The target is a Crp/Fnr family transcriptional regulator from Bacteroidota.

Target sequence: MQEQLDILRMSMLQWIPLDEALWTDLQQRLQYRTYQKRDVLVAEGQLSREIAFVVRGGFRYHKAMDGEEVTTYFSFENDWIGAYADFVRQSPSEVTIEAMETGEVLVLGYNDMQAMYQRHPLFERFGRLIAEHLLTCFGDRMASLLLKTPEERYEKTLADNRHYVERVPQHYIASYLGIRPESLSRLRNRMMRKAVL

Starting nanobody, numbered sequentially along its chain: QVQLQESGGGLVQPGGSLRLSCAASGSVSSIRVTGWYRQPPGKQREWVATIQRDGELTYADSVKGRFAISRDNAKNTVYLQMNDLKPEDTAVYYCNALSGHENSWGQGTQVTVSS

A model of the two together, with the target as the first chain:
Amino acid sequence: MQEQLDILRMSMLQWIPLDEALWTDLQQRLQYRTYQKRDVLVAEGQLSREIAFVVRGGFRYHKAMDGEEVTTYFSFENDWIGAYADFVRQSPSEVTIEAMETGEVLVLGYNDMQAMYQRHPLFERFGRLIAEHLLTCFGDRMASLLLKTPEERYEKTLADNRHYVERVPQHYIASYLGIRPESLSRLRNRMMRKAVL
Amino acid sequence: QVQLQESGGGLVQPGGSLRLSCAASGSVSSIRVTGWYRQPPGKQREWVATIQRDGELTYADSVKGRFAISRDNAKNTVYLQMNDLKPEDTAVYYCNALSGHENSWGQGTQVTVSS
């Protein structure tokens, strides 16, 4: 588990000047878990009592609507994953989080997270910075869905999250953009022609 | 992807100094944090020092006041200045960079502190 812990330490160090006392306490509270492709981290309707740091792999957030799966979000290495709003509320998850590939995570429970906040002001600062970052990400996605065309949304995805297009099956990308797979194919073709001209 | 190459290791006497370099290439604009780890003989790898994108510096307790991490953005290179070296600083030193969803490691450079 030392390799996985080194990855988490480096990720936290991008946000806070992580001290050794905090780090030692956090390590004792983390649980290591592995996932195979299509394994579910949290199911829609399940109580959301944990969040996890992604050491390796990619996860898809989806929700059942009108008999179909709607892709709401993706998370990859160095992201924190969970049904965050439901986790904060300690309520049933409104989404399913599913591994798209073999994955490794470090899990933190709600009570341990609260204890860390009380014991370590620097961890509380970390939690705030992560929450602020997530707020901007979700705000940007909401604005994109409400105000942008599918072409503009795809361009933004390529600019901000190119690895989505490289790692995620096309039909999940189409679902993420709010269009059908055929529409995505046509969109990609138009954009390739536009770049050549 | 980011590629990292360490240099500057060697043999030095106790109390001496060395400066390690970590040159980054590839998608260097995506690097959010760069750091140094070391692996002493027969021990697990341990964190040494980190520099964030905004310039904030963090050090392990065992090296505070002796080591200094710095960055030259024009050369895409991070340095570790090691002063007042002790036998317990003997290790292979590795550079690590976090860029988006990727952790990159160099091959390592040997530092030996021996009288």

Every structure and binding outcome here is predicted from a modeled interface, not measured.

Problem 1. Is G100P, in CDR3, a predicted upgrade over the starting design for binding?

Solution. No, it's a large predicted downgrade. The backbone of binder Gly100 hydrogen bonds to target Asn78, and with proline there the nanobody has no reliable placement. Proline restricts the backbone and lacks an amide hydrogen, either of which could upset this loop. The starting sequence remains the working design.

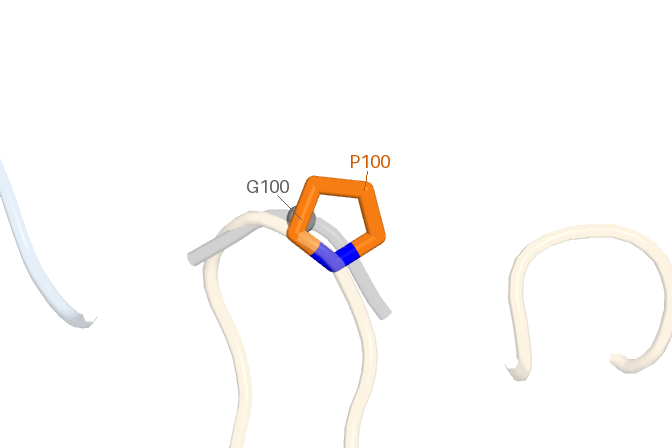
G100P, with the old residue gray and the new one orange; target residues, blue in close-ups, are too distant to appear here. Here and below, any dashes link polar atoms that lie close in one sampled model; the text follows the consensus of the predictions, so the two can differ.

Problem 2. Is the nanobody predicted to be a worse binder after H101R, in CDR3, than the working design is?

Solution. No, it is predicted to bind better. Like histidine, Arg101 lies against target Phe76 and hydrogen bonds to His163 and the Glu77 backbone. Its long, positive side chain also forms a salt bridge with target Asp79, the likely source of the gain. Elsewhere, binder Gln52 gains a hydrogen bond to the target's Ile16 backbone, while binder Leu98 and Gly100 loosen from target Asn78. H101R is kept.

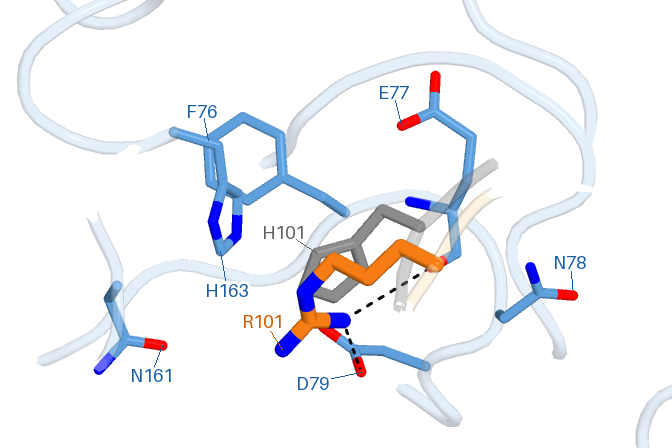
H101R beside target Phe76, Glu77, Asp79 and His163.

Problem 3. Is the T34S variant, altered in CDR1, expected to bind the target worse?

Solution. Yes, far worse in the prediction. Threonine and serine both only graze target Met10, so the contacts don't explain the drop. The lost methyl group may help support the nanobody's own structure. Thr34 stays.

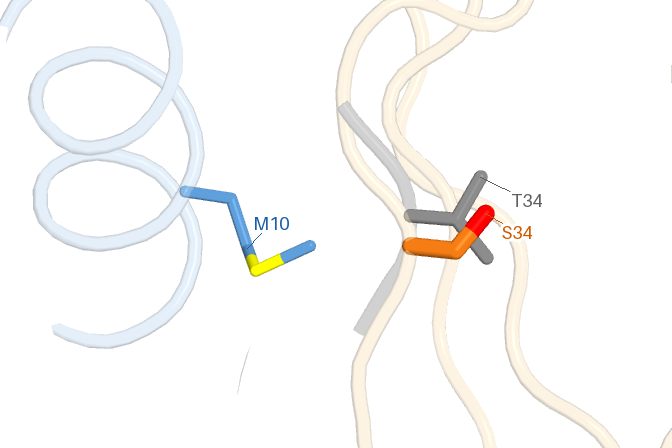
T34S near target Met10.

Problem 4. What's the predicted binding outcome of E56K, in CDR2?

Solution. A large reduction. Binder Glu56 rests against target Pro17, whereas the lysine variant yields no trustworthy complex. A long, positive side chain may be unwelcome here, though no salt bridge to the target is lost. The substitution is dropped.

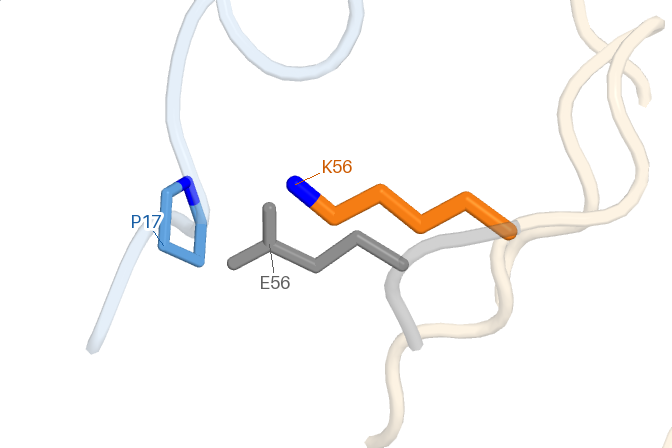
E56K near target Pro17.

Problem 5. For predicted binding, is Q52V in CDR2 an upgrade over the working design?

Solution. Yes, it's an upgrade. Binder Gln52 hydrogen bonds to the target backbone at Leu13 and Ile16 and touches Leu13 and Gln14. Valine keeps only the Gln14 contact. Meanwhile, binder Asn103 settles against target Ile7, and binder Leu98 eases off target Ser11. Perhaps glutamine's hydrogen bonds do little to repay the cost of immobilizing it and stripping away its water. Q52V joins H101R.

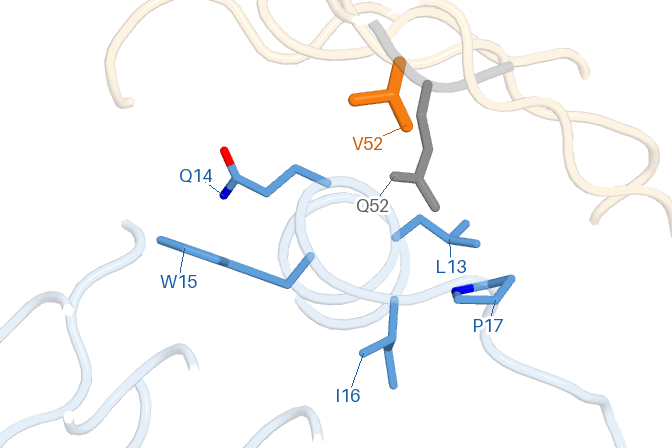
Q52V beside target Leu13, Gln14 and Ile16.

Problem 6. With Val52 now in place, does T34S make a worse predicted binder than the working design?

Solution. Yes, it is again predicted to bind worse. Either side chain merely brushes target Met10. Binder Tyr37 trades its contact with target Arg9 for a hydrogen bond to the Asp6 backbone, and binder Asn103 loses its packing against target Ile7. These shifts suggest an indirect effect on how the nanobody sits. Thr34 is retained.

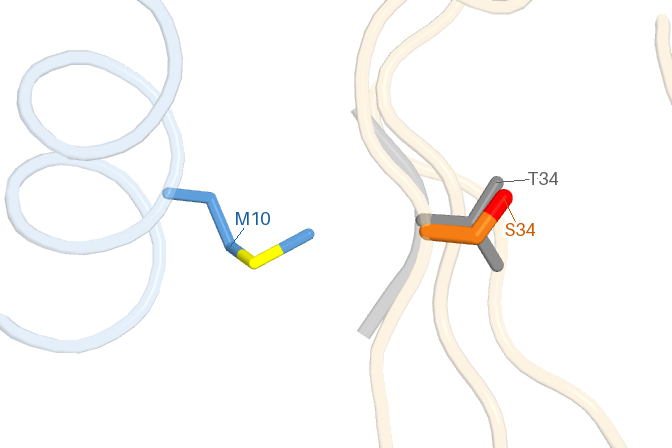
T34S shown with target Met10.

Problem 7. Is the N103W variant, altered in CDR3, expected to bind the target worse?

Solution. Yes, the prediction is much worse. Binder Asn103 lies against target Ile7, but with tryptophan no dependable binding arrangement emerges. The large indole ring may not fit beside this target helix. The working design is unchanged.

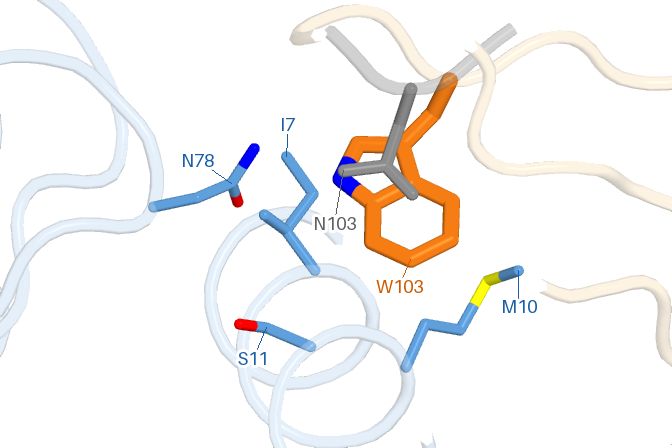
N103W with target Ile7, Met10, Ser11 and Asn78.

Problem 8. What's the modeled binding outcome of L98K, in CDR3?

Solution. A large reduction. Binder Leu98 makes only glancing contact with target Met10, Ser11, Gln14 and Asn78, yet the lysine variant cannot be placed with confidence. One possible reason is that leucine fits a sheltered space where a charge is costly. Leu98 stays.

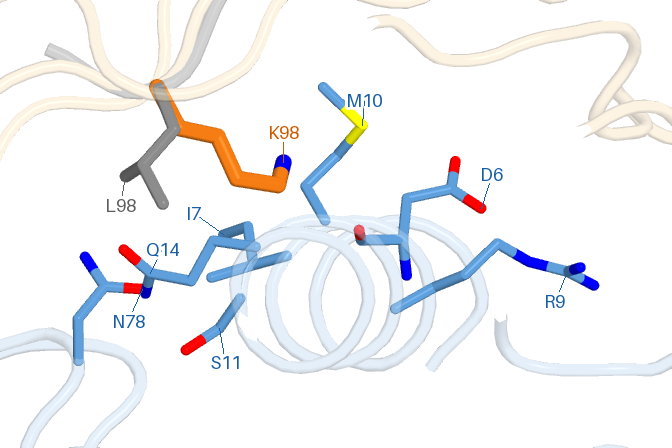
L98K laid onto the earlier design's pose, near target Met10, Ser11, Gln14 and Asn78.

Problem 9. Is E56S, in CDR2, a predicted binding upgrade over the working design?

Solution. Yes, it's an upgrade. Serine gives up glutamate's contact with target Pro17 and finds no lasting partner. Binder Tyr37 gains a hydrogen bond to the target's Asp6 backbone and leaves Arg9, but the same exchange accompanies a loss in step 6, so it is a weak explanation. Taken with E56K, the result suggests that a small, neutral residue suits this spot better than a long, charged one. E56S is carried forward.

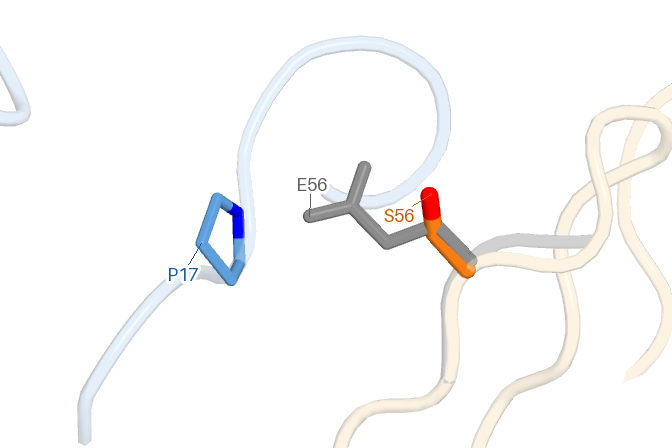
E56S near target Pro17.

Problem 10. Is the nanobody a worse predicted binder after R101K, in CDR3, than the working design is?

Solution. Yes, it is predicted to bind worse. Lysine preserves the salt bridge to target Asp79 and the hydrogen bond that this position's backbone now makes to target Asn78, and binder Leu98 regains target Ser11. However, the hydrogen bonds to target His163 and the Glu77 backbone disappear. Charge alone seems insufficient: arginine's broad guanidinium group can serve several partners at once. Arg101 stays.

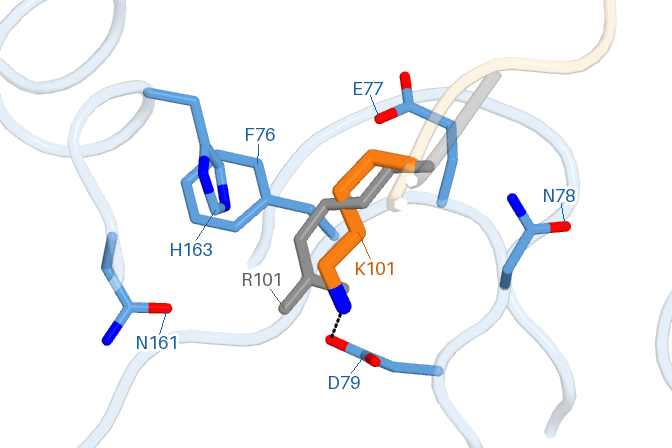
R101K among target Glu77, Asn78, Asp79 and His163.

Problem 11. Is the L98P variant expected to bind the target worse?

Solution. Yes, far worse by prediction. Leucine's light contacts around target Met10 and Ser11 give way to a complex too uncertain to interpret. Proline both shortens the side chain and constrains the backbone, which may distort CDR3. The substitution is set aside.

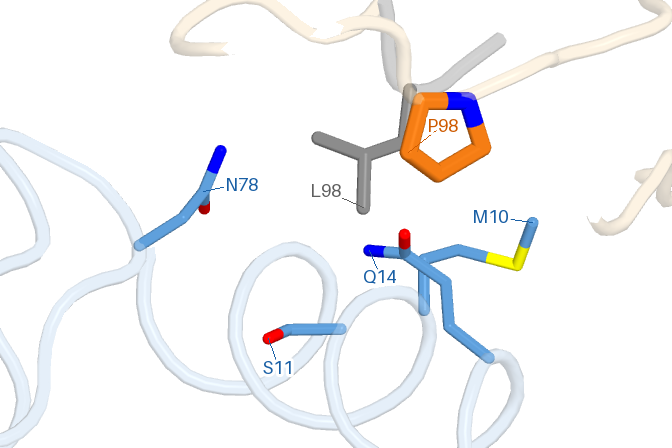
L98P with target Met10, Ser11, Gln14 and Asn78.

Problem 12. What's the predicted binding outcome of R101P?

Solution. A reduction. Proline touches target Glu77 and His163 but makes neither arginine's hydrogen bonds nor its salt bridge to Asp79. Binder Leu98 recovers its contact with target Ser11, and binder Gly100 its hydrogen bond to target Asn78, apparently too little to replace that polar network. The working design keeps arginine.

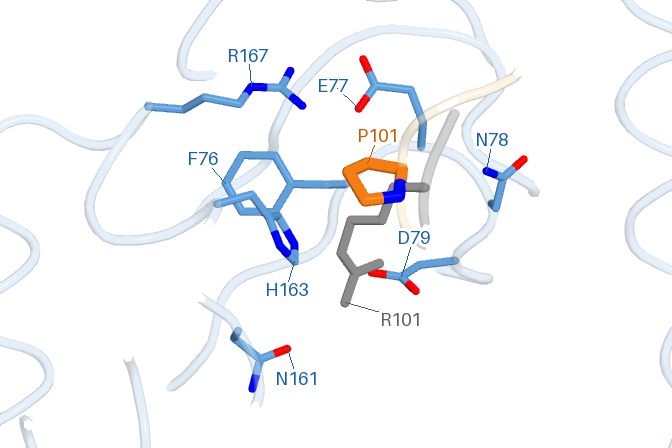
R101P beside target Glu77, Asn78, Asp79 and His163.

Problem 13. Is L98N an upgrade over the working design for predicted binding?

Solution. No, it's a steep downgrade. Asparagine hydrogen bonds to target Gln14 and Asn78, which leucine only skims, so the contacts alone would mislead. An amide must give up bonds to water to make such interactions, and they may be worth less than leucine's nonpolar fit. Leu98 remains.

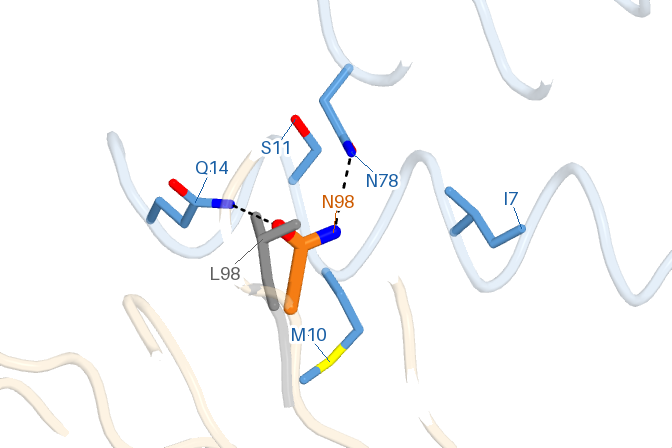
L98N near target Met10, Gln14 and Asn78.

Problem 14. After L98I, is the nanobody predicted to be a worse binder than the working design?

Solution. Yes, it is predicted to bind far worse. Isoleucine makes fuller contact than leucine with target Met10 and Ser11, and binder Arg32 gains contact with target Gln14, none of which explains the loss. Since the two isomers are similarly hydrophobic, shape is the likely issue: isoleucine branches closer to the backbone. L98I is not kept.

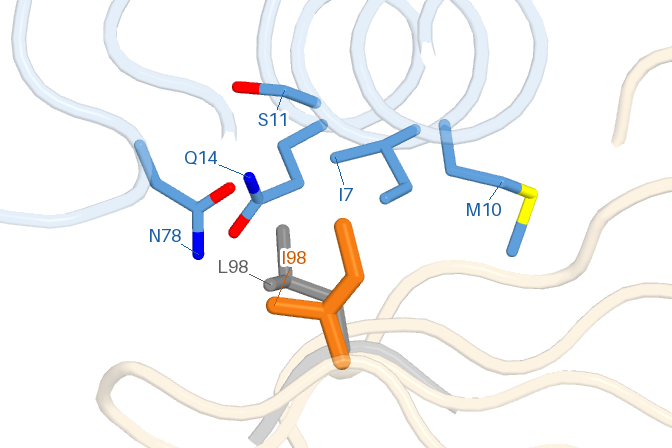
L98I beside target Met10, Ser11 and Gln14.

Problem 15. Is the N103L variant, altered in CDR3, expected to bind the target worse?

Solution. No, it is expected to bind better. In the working design, binder Asn103 only grazes target Ile7 and Met10, whereas leucine nestles against both and against Asp6. A medium-sized aliphatic group plausibly suits this largely nonpolar patch of helix. Binder Leu98 and Trp105 also gain contacts with target Ser11 and Asp6, respectively. Binder Gly100 regains its hydrogen bond to target Asn78, while binder Tyr37 loses its bond to the target backbone. N103L enters the working design.

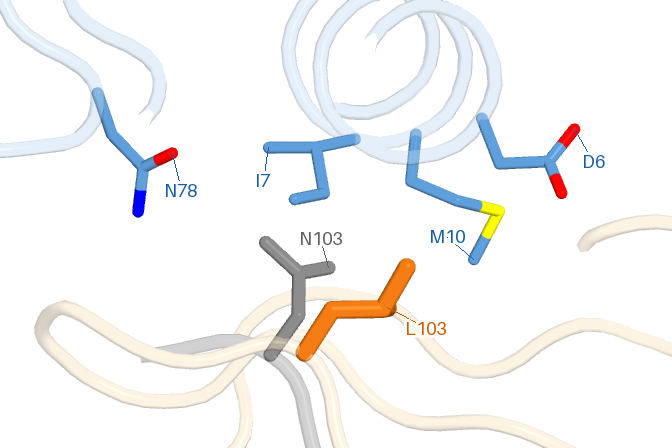
N103L with target Asp6, Ile7 and Met10.

Problem 16. What's the computed binding outcome of L103Y?

Solution. A reduction. Tyrosine still meets target Ile7 and Met10 but no longer Asp6. The salt bridge from binder Arg45 to target Asp6 also goes, as does the packing of binder Tyr37 and Leu98 against target Met10 and Ser11, respectively. As may happen with tryptophan, a bulky ring seems to nudge the surfaces out of alignment. Leu103 stays.

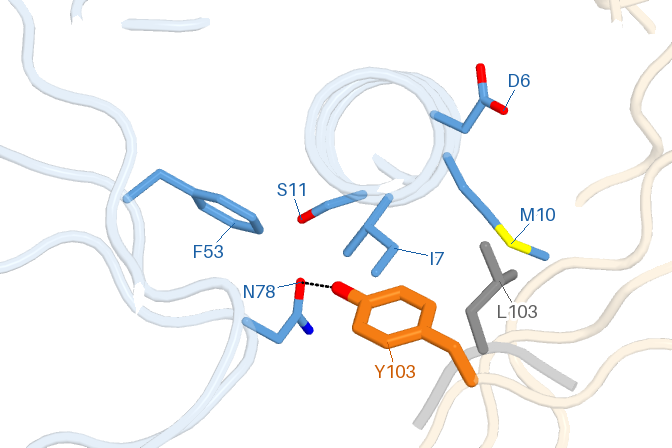
L103Y near target Asp6, Ile7, Met10 and Ser11.

Problem 17. Is L98T a predicted upgrade over the working design for binding?

Solution. No, it's a large downgrade. Threonine contacts target Met10 in place of Ser11, and other interactions fall away: binder Val52 with target Gln14, binder Gly100 with target Asn78, and binder Arg101's packing against target Glu77. With the other substitutions at 98, this suggests that leucine's particular shape helps position the surrounding loops. Leucine is retained.

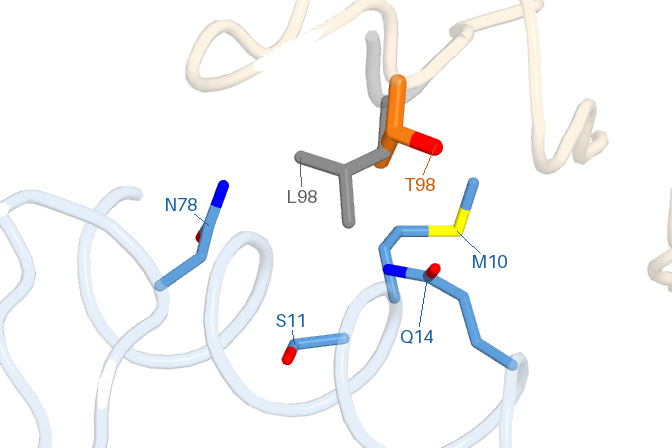
L98T among target Met10, Ser11, Gln14 and Asn78.

Problem 18. Is the nanobody a worse predicted binder after T34V, in CDR1, than the working design is?

Solution. No, it is predicted to bind about the same. Valine, like threonine, hardly reaches target Met10. It keeps threonine's branched shape without the hydroxyl, whereas serine keeps the hydroxyl without the branch, so shape appears to matter more here. With no clear gain, Thr34 stays.

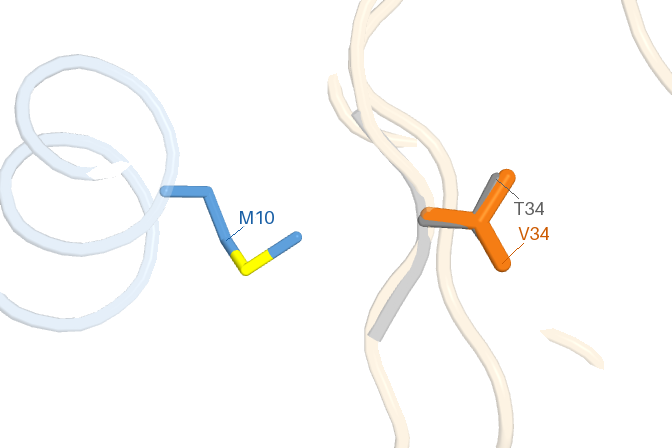
T34V near target Met10.

The best design overall carries Q52V/E56S/H101R/N103L and is predicted to bind far better than the start, with a confidently modeled interface.

Final sequence: QVQLQESGGGLVQPGGSLRLSCAASGSVSSIRVTGWYRQPPGKQREWVATIVRDGSLTYADSVKGRFAISRDNAKNTVYLQMNDLKPEDTAVYYCNALSGRELSWGQGTQVTVSS

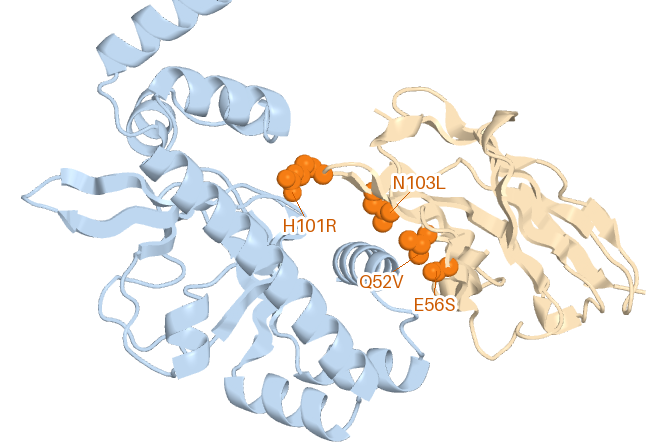
The final complex, with the target pale blue, the binder pale orange and the Q52V/E56S/H101R/N103L side chains as orange spheres.

The predictions favor a binder that covers the target helix from Asp6 to Gln14 with well-fitted, largely nonpolar side chains. Binder Val33, Tyr37, Asn96 and Leu103 gather around target Met10, while binder Trp47, Thr50 and Thr58 cover target Leu13, and binder Arg45 pairs with target Asp6. Of these, only position 103 is varied, and leucine suits it best among the residues tried. Compact valine is favored at binder position 52, beside target Gln14. At the target's polar patch of Glu77, Asp79 and His163, the preference is for arginine at binder position 101, supplying both charge and hydrogen bonds.

Around these contacts, the predictions favor a binder with leucine at 98, glycine at 100, a small branched residue at 34 and a small neutral one at 56. They disfavor proline at the CDR3 positions tried, aromatic bulk at 103, lysine at 56, serine at 34 and every tested replacement for Leu98, even those that add contacts.